Mutational analysis of a minibinder against TsaE

The target was the tRNA threonylcarbamoyladenosine biosynthesis protein TsaE from Actinomycetes.

Target sequence: MTSISLPTPESTREAGRRLGEALRAGDLVVLTGGLGAGKTTMTQGLADGVGVRGPITSPTFVIARVHPSLVGGPALVHVDAYRLGGAAELDDLDLDTDLTDSVTVVEWGSGLVEDLSEDRLEITLAADPETEARTLTLTGRGRWAGAPADALVRSLTAEV

Starting binder sequence: QSYLSDEEIQEIMRRIGRMLRNGEISLAQFIRDLQMLARYAPPGPTVYYYSLEDAALEEEEEQ

Here is the predicted structure of the unmutated complex.
Amino acid sequence: MTSISLPTPESTREAGRRLGEALRAGDLVVLTGGLGAGKTTMTQGLADGVGVRGPITSPTFVIARVHPSLVGGPALVHVDAYRLGGAAELDDLDLDTDLTDSVTVVEWGSGLVEDLSEDRLEITLAADPETEARTLTLTGRGRWAGAPADALVRSLTAEV
Amino acid sequence: QSYLSDEEIQEIMRRIGRMLRNGEISLAQFIRDLQMLARYAPPGPTVYYYSLEDAALEEEEEQ
Repeated sequence: MTSISLPTPESTREAGRRLGEALRAGDLVVLTGGLGAGKTTMTQGLADGVGVRGPITSPTFVIARVHPSLVGGPALVHVDAYRLGGAAELDDLDLDTDLTDSVTVVEWGSGLVEDLSEDRLEITLAADPETEARTLTLTGRGRWAGAPADALVRSLTAEV
Repeated sequence: QSYLSDEEIQEIMRRIGRMLRNGEISLAQFIRDLQMLARYAPPGPTVYYYSLEDAALEEEEEQ
């Protein structure tokens, strides 16, 4: 588990973009954070990095989105589990993530969706009330465990 | 690769969203169904969604 500071909305979006560039088909991101923690800003960056069109004007209270690739890469599947009103039961584990052609982001999915993929990133965003920066905490699983997650975290804030 | 139309994709999203809301499928199965559906969405800028507004309208129609 590693934490970094994101001092501005621009740094949060850029971290999202670099994250999206590193994701591949079959990867799962579980994203947790309160209102105002920067989840939307990060997810917009992530969409750019994956190569899909980011959120467009749409009805308020979107539960799920499917974003086809603009660039011949993976699609993005985005689900907001918080808006579903509580924990849903998990089904049997499906470990064959090699069959999915998409990157998946689930907001508020901790404890609910981990069986969807062994290869996942668990991310928490928190606003720091004293500095107004965002703190990103990241844990990698499967192909992201250990050194790959450490390398990813360093890249999210690296200067050019 | 054979793609579905925008209208067919939206209809399928509404159907699996209803199944999730009614307890007929789990959240995990809902997400797997979205991942499968994404294979049939044509590449491009069109984004498909399911919203709470759609769920509220579906409940009124089912009454």

All structures were computer models, and the effects on binding were predicted from them rather than measured.

(1) Mutating the binder's glycine 44 to leucine and tyrosine 49 to threonine was predicted to make it bind far worse. Loop residue Gly44 had formed a backbone hydrogen bond with target Ser69, while Tyr49, on the binder's strand, lay against target Pro59, Val62 and Arg65. The variant could not be placed reliably, so reduced loop flexibility and lost aromatic packing were only possible causes. The starting design remained the running best.

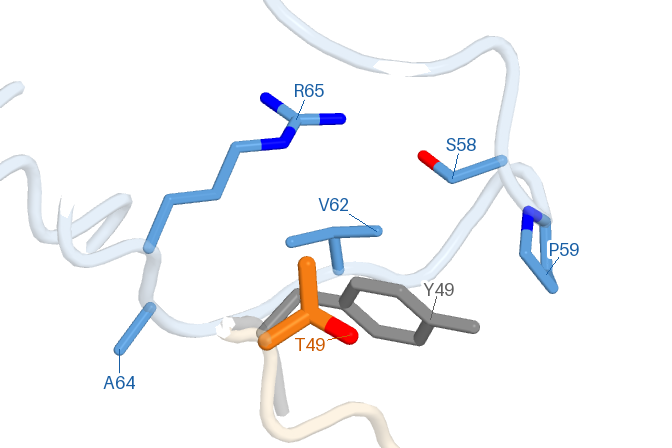
Tyrosine 49 to threonine, with the old side chain gray, the new one orange, and target residues including Pro59, Val62 and Arg65 blue. Dashes in these pictures mark polar contacts in a single prediction; the text goes by what most predictions agree on, which may be fewer bonds.

(2) Tyrosine 48 to glutamine with leucine 52 to isoleucine seemed to hurt predicted binding severely. Strand residue Tyr48 had contacted target Val66 and Pro68, and Leu52, in helix 3, target Phe61 and Ile63. No dependable complex emerged, although polar glutamine plausibly suited its nonpolar neighbours less well.

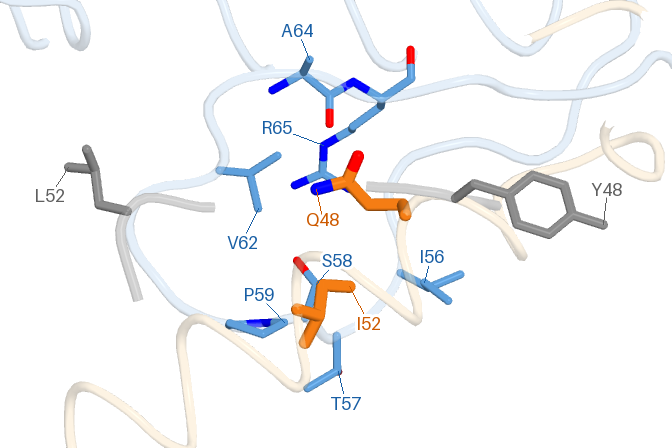
Leucine 52 to isoleucine and tyrosine 48 to glutamine, overlaid on the earlier pose, with target Pro59, Val62 and Arg65.

(3) Changing threonine 46 to lysine and leucine 52 to glutamine greatly weakened modelled binding. Loop residue Thr46 had only grazed target Val66 and Pro68. The variant's position was uncertain, but an amide may have been a poor replacement for leucine beside hydrophobic target Phe61 and Ile63.

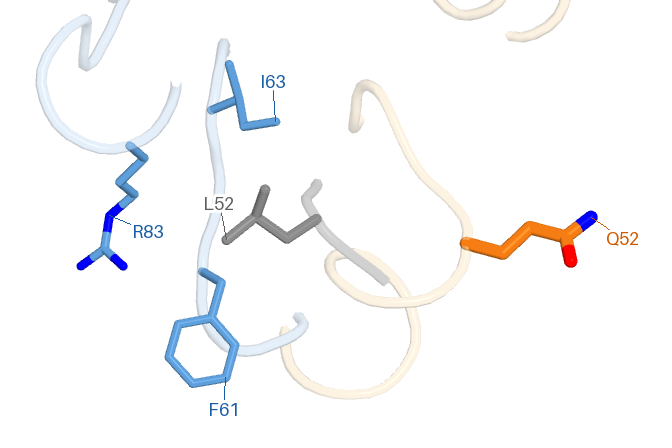
Leucine 52 to glutamine, overlaid on the earlier pose, with target Phe61, Ile63 and Arg83.

(4) The result of phenylalanine 30 to methionine, leucine 34 to glutamine and glutamate 53 to arginine was far poorer predicted binding. In helix 2, Phe30 had covered target Ala64 and Val79, and Leu34 target Val66 and Val77; the binder's Glu53 was peripheral. Disrupted hydrophobic packing was a reasonable inference, though no reliable structure confirmed it.

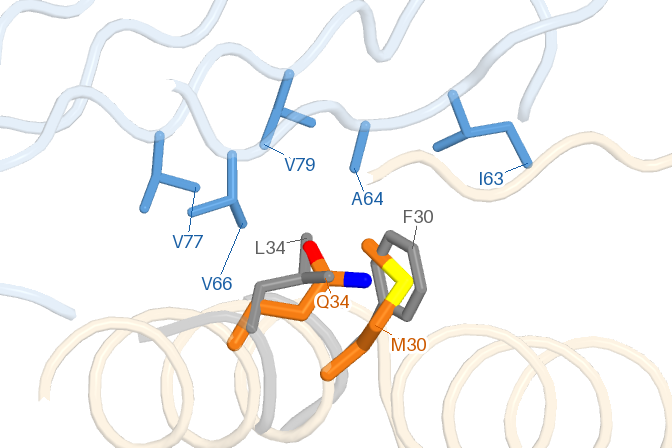
Leucine 34 to glutamine and phenylalanine 30 to methionine, with target Ala64, Val66, Val77 and Val79.

(5) With arginine 32 to glutamate, glutamine 35 to leucine and tyrosine 49 to phenylalanine, the binder was expected to bind much worse. In helix 2, position 32 stayed marginal, while Leu35 met target Val77 but gave up glutamine's contact with Thr100 and hydrogen bond to Thr104. Phe49 kept target Arg65 but lost Pro59 and Val62. These losses apparently outweighed the packing gained elsewhere.

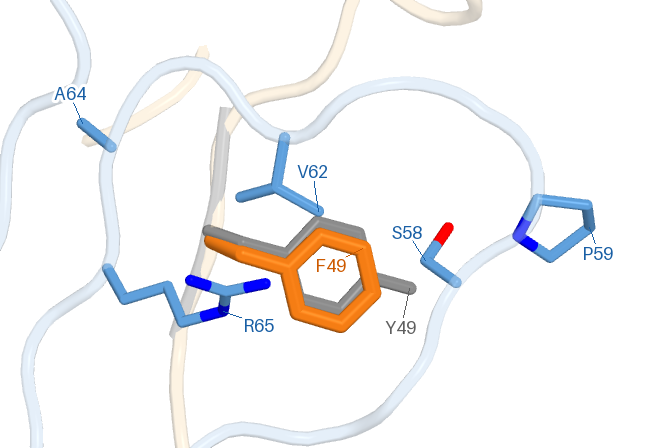
Tyrosine 49 to phenylalanine, with target Pro59, Val62 and Arg65.

(6) Serine 26 to tyrosine, arginine 32 to methionine and proline 42 to aspartate appeared very harmful to computed binding. Loop residue Ser26 had hydrogen-bonded to target Asp91, whereas the binder's Arg32 and Pro42 scarcely reached the surface. Bulky tyrosine might not have preserved that bond, but the variant's placement was unresolved.

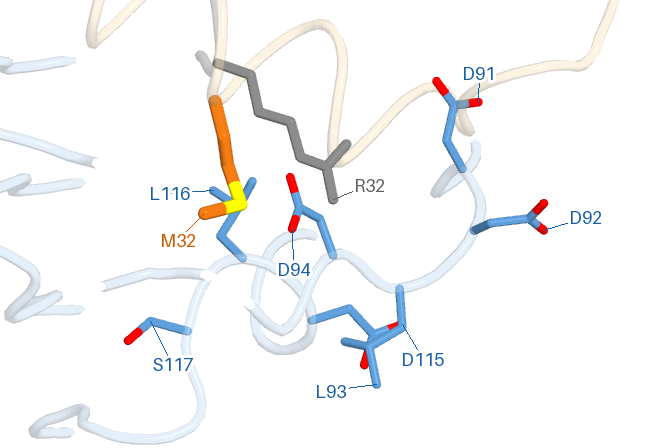
Arginine 32 to methionine, overlaid on the earlier pose, with target Asp92, Asp94 and Leu116.

(7) The change of leucine 20 to tyrosine, arginine 39 to valine and proline 42 to leucine sharply reduced predicted binding. Leu20, in helix 1, had rested on target Leu84. Arg39, in helix 2, had formed a salt bridge with target Asp101 and a hydrogen bond to the Leu99 backbone. Valine's side chain could supply neither, though without a trustworthy complex the cause remained open.

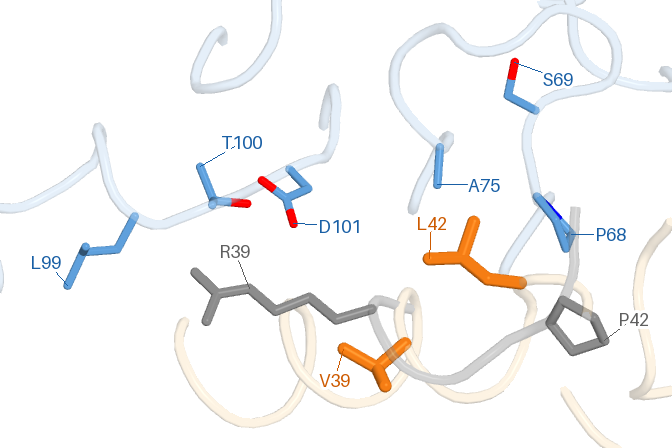
Arginine 39 to valine and proline 42 to leucine, overlaid on the earlier pose, with target Pro68, Leu99 and Asp101.

(8) Leucine 27 to glutamate, glutamine 29 to asparagine and arginine 32 to isoleucine gave much poorer modelled binding. Of these helix 2 residues, only Leu27 had been firmly engaged, against target Ala88, Leu112 and Val113. A charge in that nonpolar patch was probably costly, although the variant found no convincing orientation.

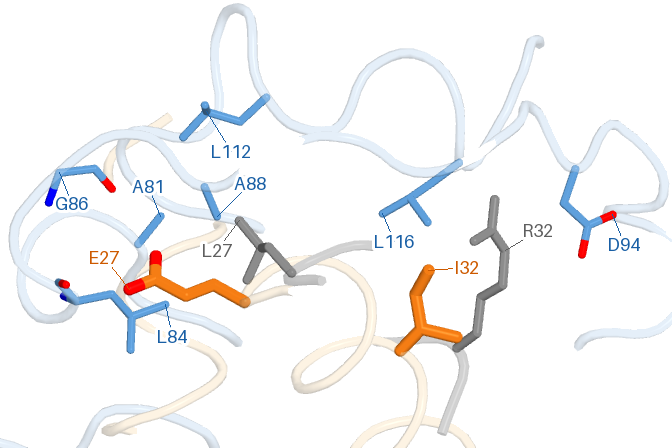
Leucine 27 to glutamate and arginine 32 to isoleucine, overlaid on the earlier pose, with target Ala88, Asp94 and Leu112.

(9) Leucine 27 to isoleucine, tyrosine 48 to glutamate and tyrosine 50 to leucine were predicted to make the design bind far worse. Both tyrosines had paired through their backbones with a target strand, Tyr48 at Val66 and Tyr50 at Ile63 and Ala64. The new complex was uncertain, but residues less inclined to form a strand may have undermined this pairing.

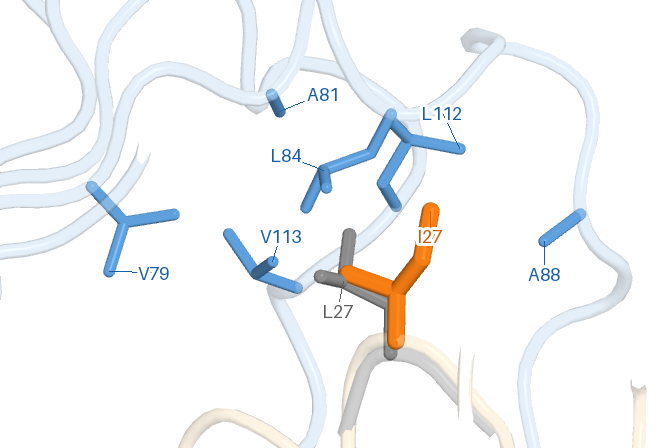
Leucine 27 to isoleucine, with target Ala88, Leu112 and Val113.

(10) Proline 43 to alanine, proline 45 to glutamate and leucine 52 to phenylalanine seemed to hurt predicted binding. In the binder's loop, position 43 remained peripheral, while position 45 traded packing against target Leu70 for a backbone hydrogen bond to Arg53. Phe52 retained target Phe61 but lost Ile63. Elsewhere, binder Val47 gained target Arg65, and binder Arg39 lost its bond to target Leu99. Reduced nonpolar contact may have tipped the balance.

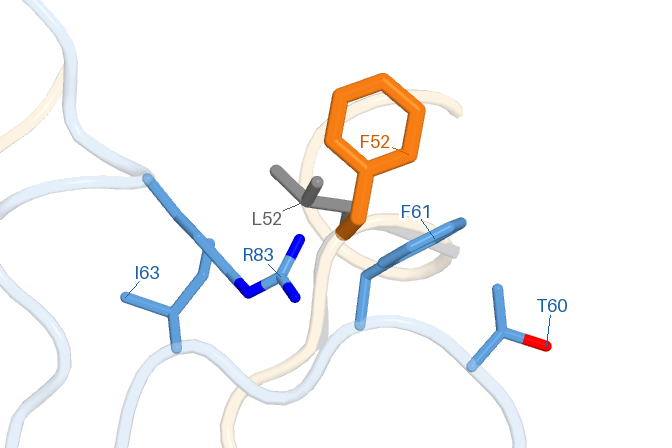
Leucine 52 to phenylalanine, with target Phe61, Ile63 and Arg83.

(11) Changing alanine 38 to tyrosine and leucine 52 to isoleucine badly impaired computed binding. Tyr38, in helix 2, lay against target Pro68 and Ala75, where alanine had made little contact. Ile52 kept leucine's interactions with target Phe61 and Ile63. The contacts did not explain the decline.

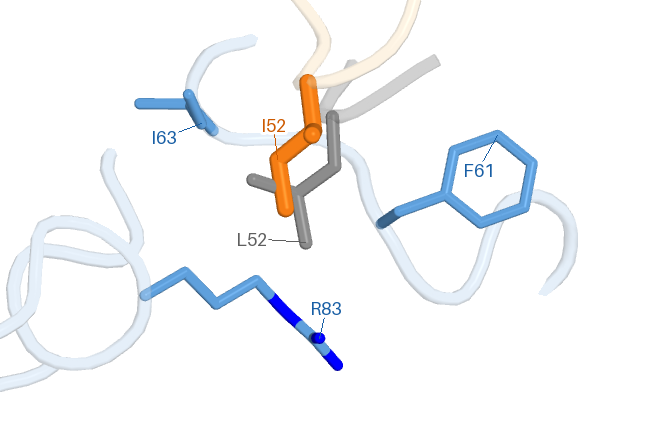
Leucine 52 to isoleucine, with target Phe61, Ile63 and Arg83.

(12) The outcome of leucine 20 to tyrosine, alanine 28 to phenylalanine and glutamate 53 to alanine was far poorer expected binding. Leu20 had met target Leu84, and the small Ala28, in helix 2, target Leu116. Aromatic rings may have crowded these sites, but no secure model showed this.

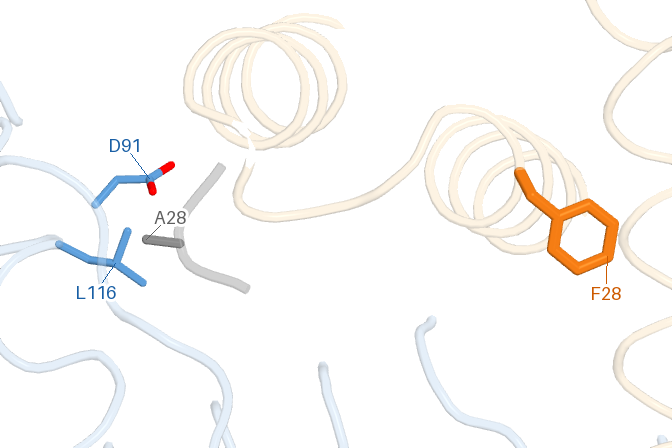
Alanine 28 to phenylalanine, overlaid on the earlier pose, with target Asp91 and Leu116.

(13) Phenylalanine 30 to isoleucine with arginine 32 to lysine was predicted to make the design bind much worse. Lysine preserved the charge at a marginal position, so suspicion fell on the loss of the ring against target Ala64 and Val79. Neither mutation was tested alone, however, and the variant could not be positioned with confidence.

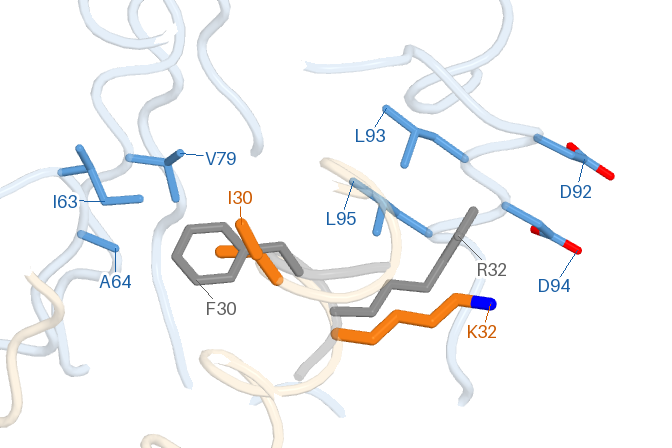
Arginine 32 to lysine and phenylalanine 30 to isoleucine, with target Ala64, Val79 and Asp94.

(14) Leucine 20 to isoleucine with valine 47 to threonine seemed to help predicted binding. Ile20 still met target Leu84, and loop residue Thr47 kept target His67 while losing Arg53. Binder Met13 gained contact with target Arg65, and binder Phe30 with target Leu84, suggesting a closer fit of the helices. This variant became the running best, and both mutations were carried forward.

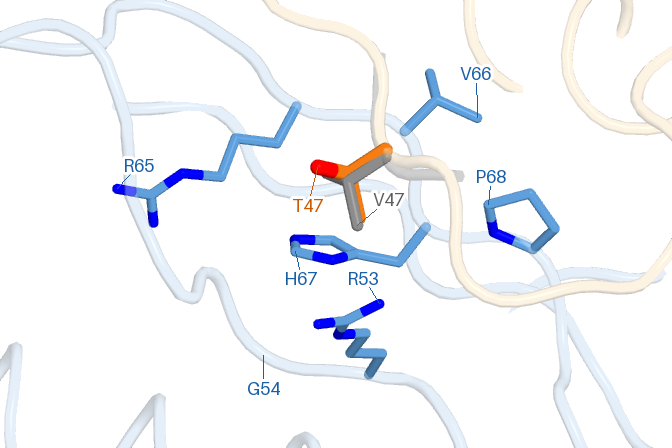
Valine 47 to threonine, with target Arg53, Arg65 and His67.

(15) The change of arginine 32 to tyrosine and glycine 44 to phenylalanine greatly weakened modelled binding. In the running best, Arg32 hydrogen-bonded to the backbone of target Asp94 and leaned on Leu95. Losing these contacts, or straining the loop beside target Ser69, might have been responsible, though the variant had no reliable placement. Neither mutation was kept.

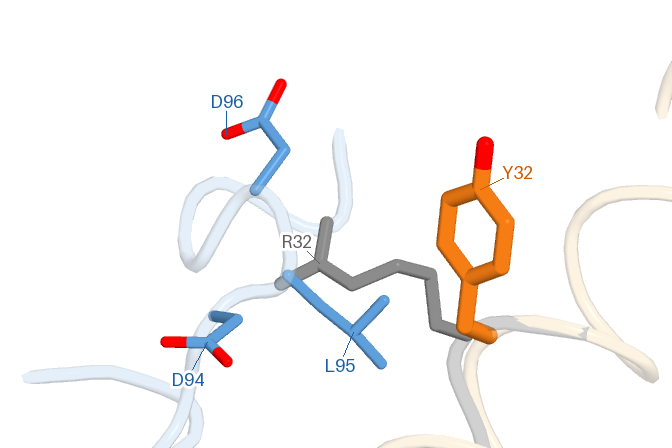
Arginine 32 to tyrosine, with target Asp94, Leu95 and Asp96.

(16) Arginine 21 to leucine, glutamine 29 to arginine and aspartate 54 to leucine yielded improved predicted binding. None of the original residues had held a steady target contact. Leu21, in helix 1, now reached target Ile63, plausibly extending the hydrophobic interface; Arg29 brushed target Asp91 and Leu93, and Leu54 remained unengaged. Binder Leu27 gained target Ala81 and Leu112, and binder Ala28 gained Leu116. Conversely, binder Met13 lost target Arg65, and binder Leu34 and Tyr48 lost packing against Val66. All three mutations entered the running best, with their separate contributions unknown.

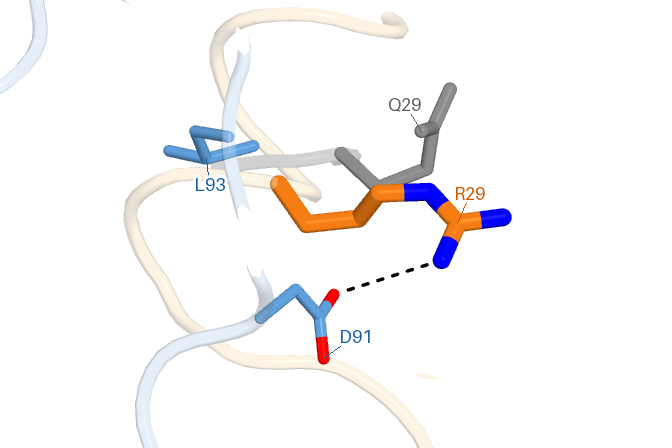
Glutamine 29 to arginine, with target Asp91 and Leu93.

(17) With methionine 13 to alanine, threonine 47 to leucine and serine 51 to valine, the binder was expected to bind far worse. Met13, in helix 1, had covered target Ala64 and Val66, Thr47 had met target His67, and strand residue Ser51 target Val62. Alanine may have been too short to replace methionine, but the complex was too uncertain to tell. The running best was retained.

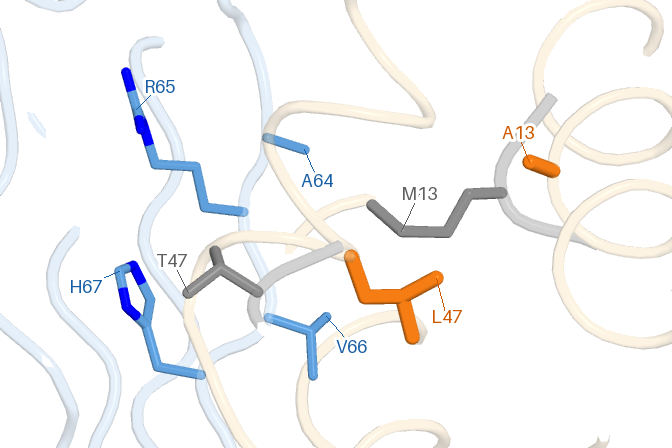
Threonine 47 to leucine and methionine 13 to alanine, overlaid on the earlier pose, with target Ala64, Val66 and His67.

The best design overall was variant 16, which carried Ile20, Leu21, Arg29, Thr47 and Leu54. Its interface was modelled with confidence, and it was predicted to bind far better than the starting design.

Final binder sequence: QSYLSDEEIQEIMRRIGRMILNGEISLARFIRDLQMLARYAPPGPTTYYYSLELAALEEEEEQ

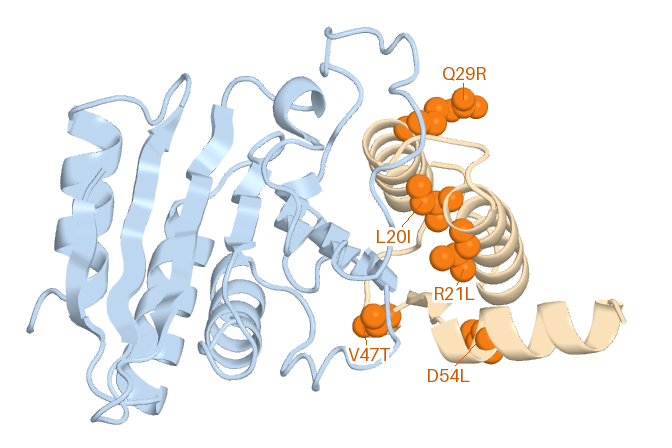
The final complex, with the target pale blue, the binder pale orange and side chains that differ from the start as orange spheres.

Taken together, the predictions favoured a hydrophobic helical face beside a paired strand. On the helices, binder Met13, Ile20, Leu21, Phe30 and Leu34 covered target Ile63, Ala64, Val66, Val77, Val79 and Leu84, while binder Leu27, the small Ala28 and Ile31 met the patch around target Val113 and Leu116. The binder segment from Tyr48 to Leu52 paired with the target backbone between Phe61 and Val66, and fared best with tyrosines at 48 to 50 and leucine at 52. Polar anchors linked binder Gln35 to target Thr104, binder Arg39 to target Asp101, and binder Gly44 to target Ser69.

The predictions disfavoured variants with polar residues at binder positions 27, 34 or 52, bulky ones at 26, 28, 38 or 44, or replacements for Met13, Phe30, the strand tyrosines or the polar anchors. Because mutations always came in groups, these preferences remained inferences. The favoured approach was to preserve that core, make similarly sized substitutions around it, and extend nonpolar contact from previously unengaged positions.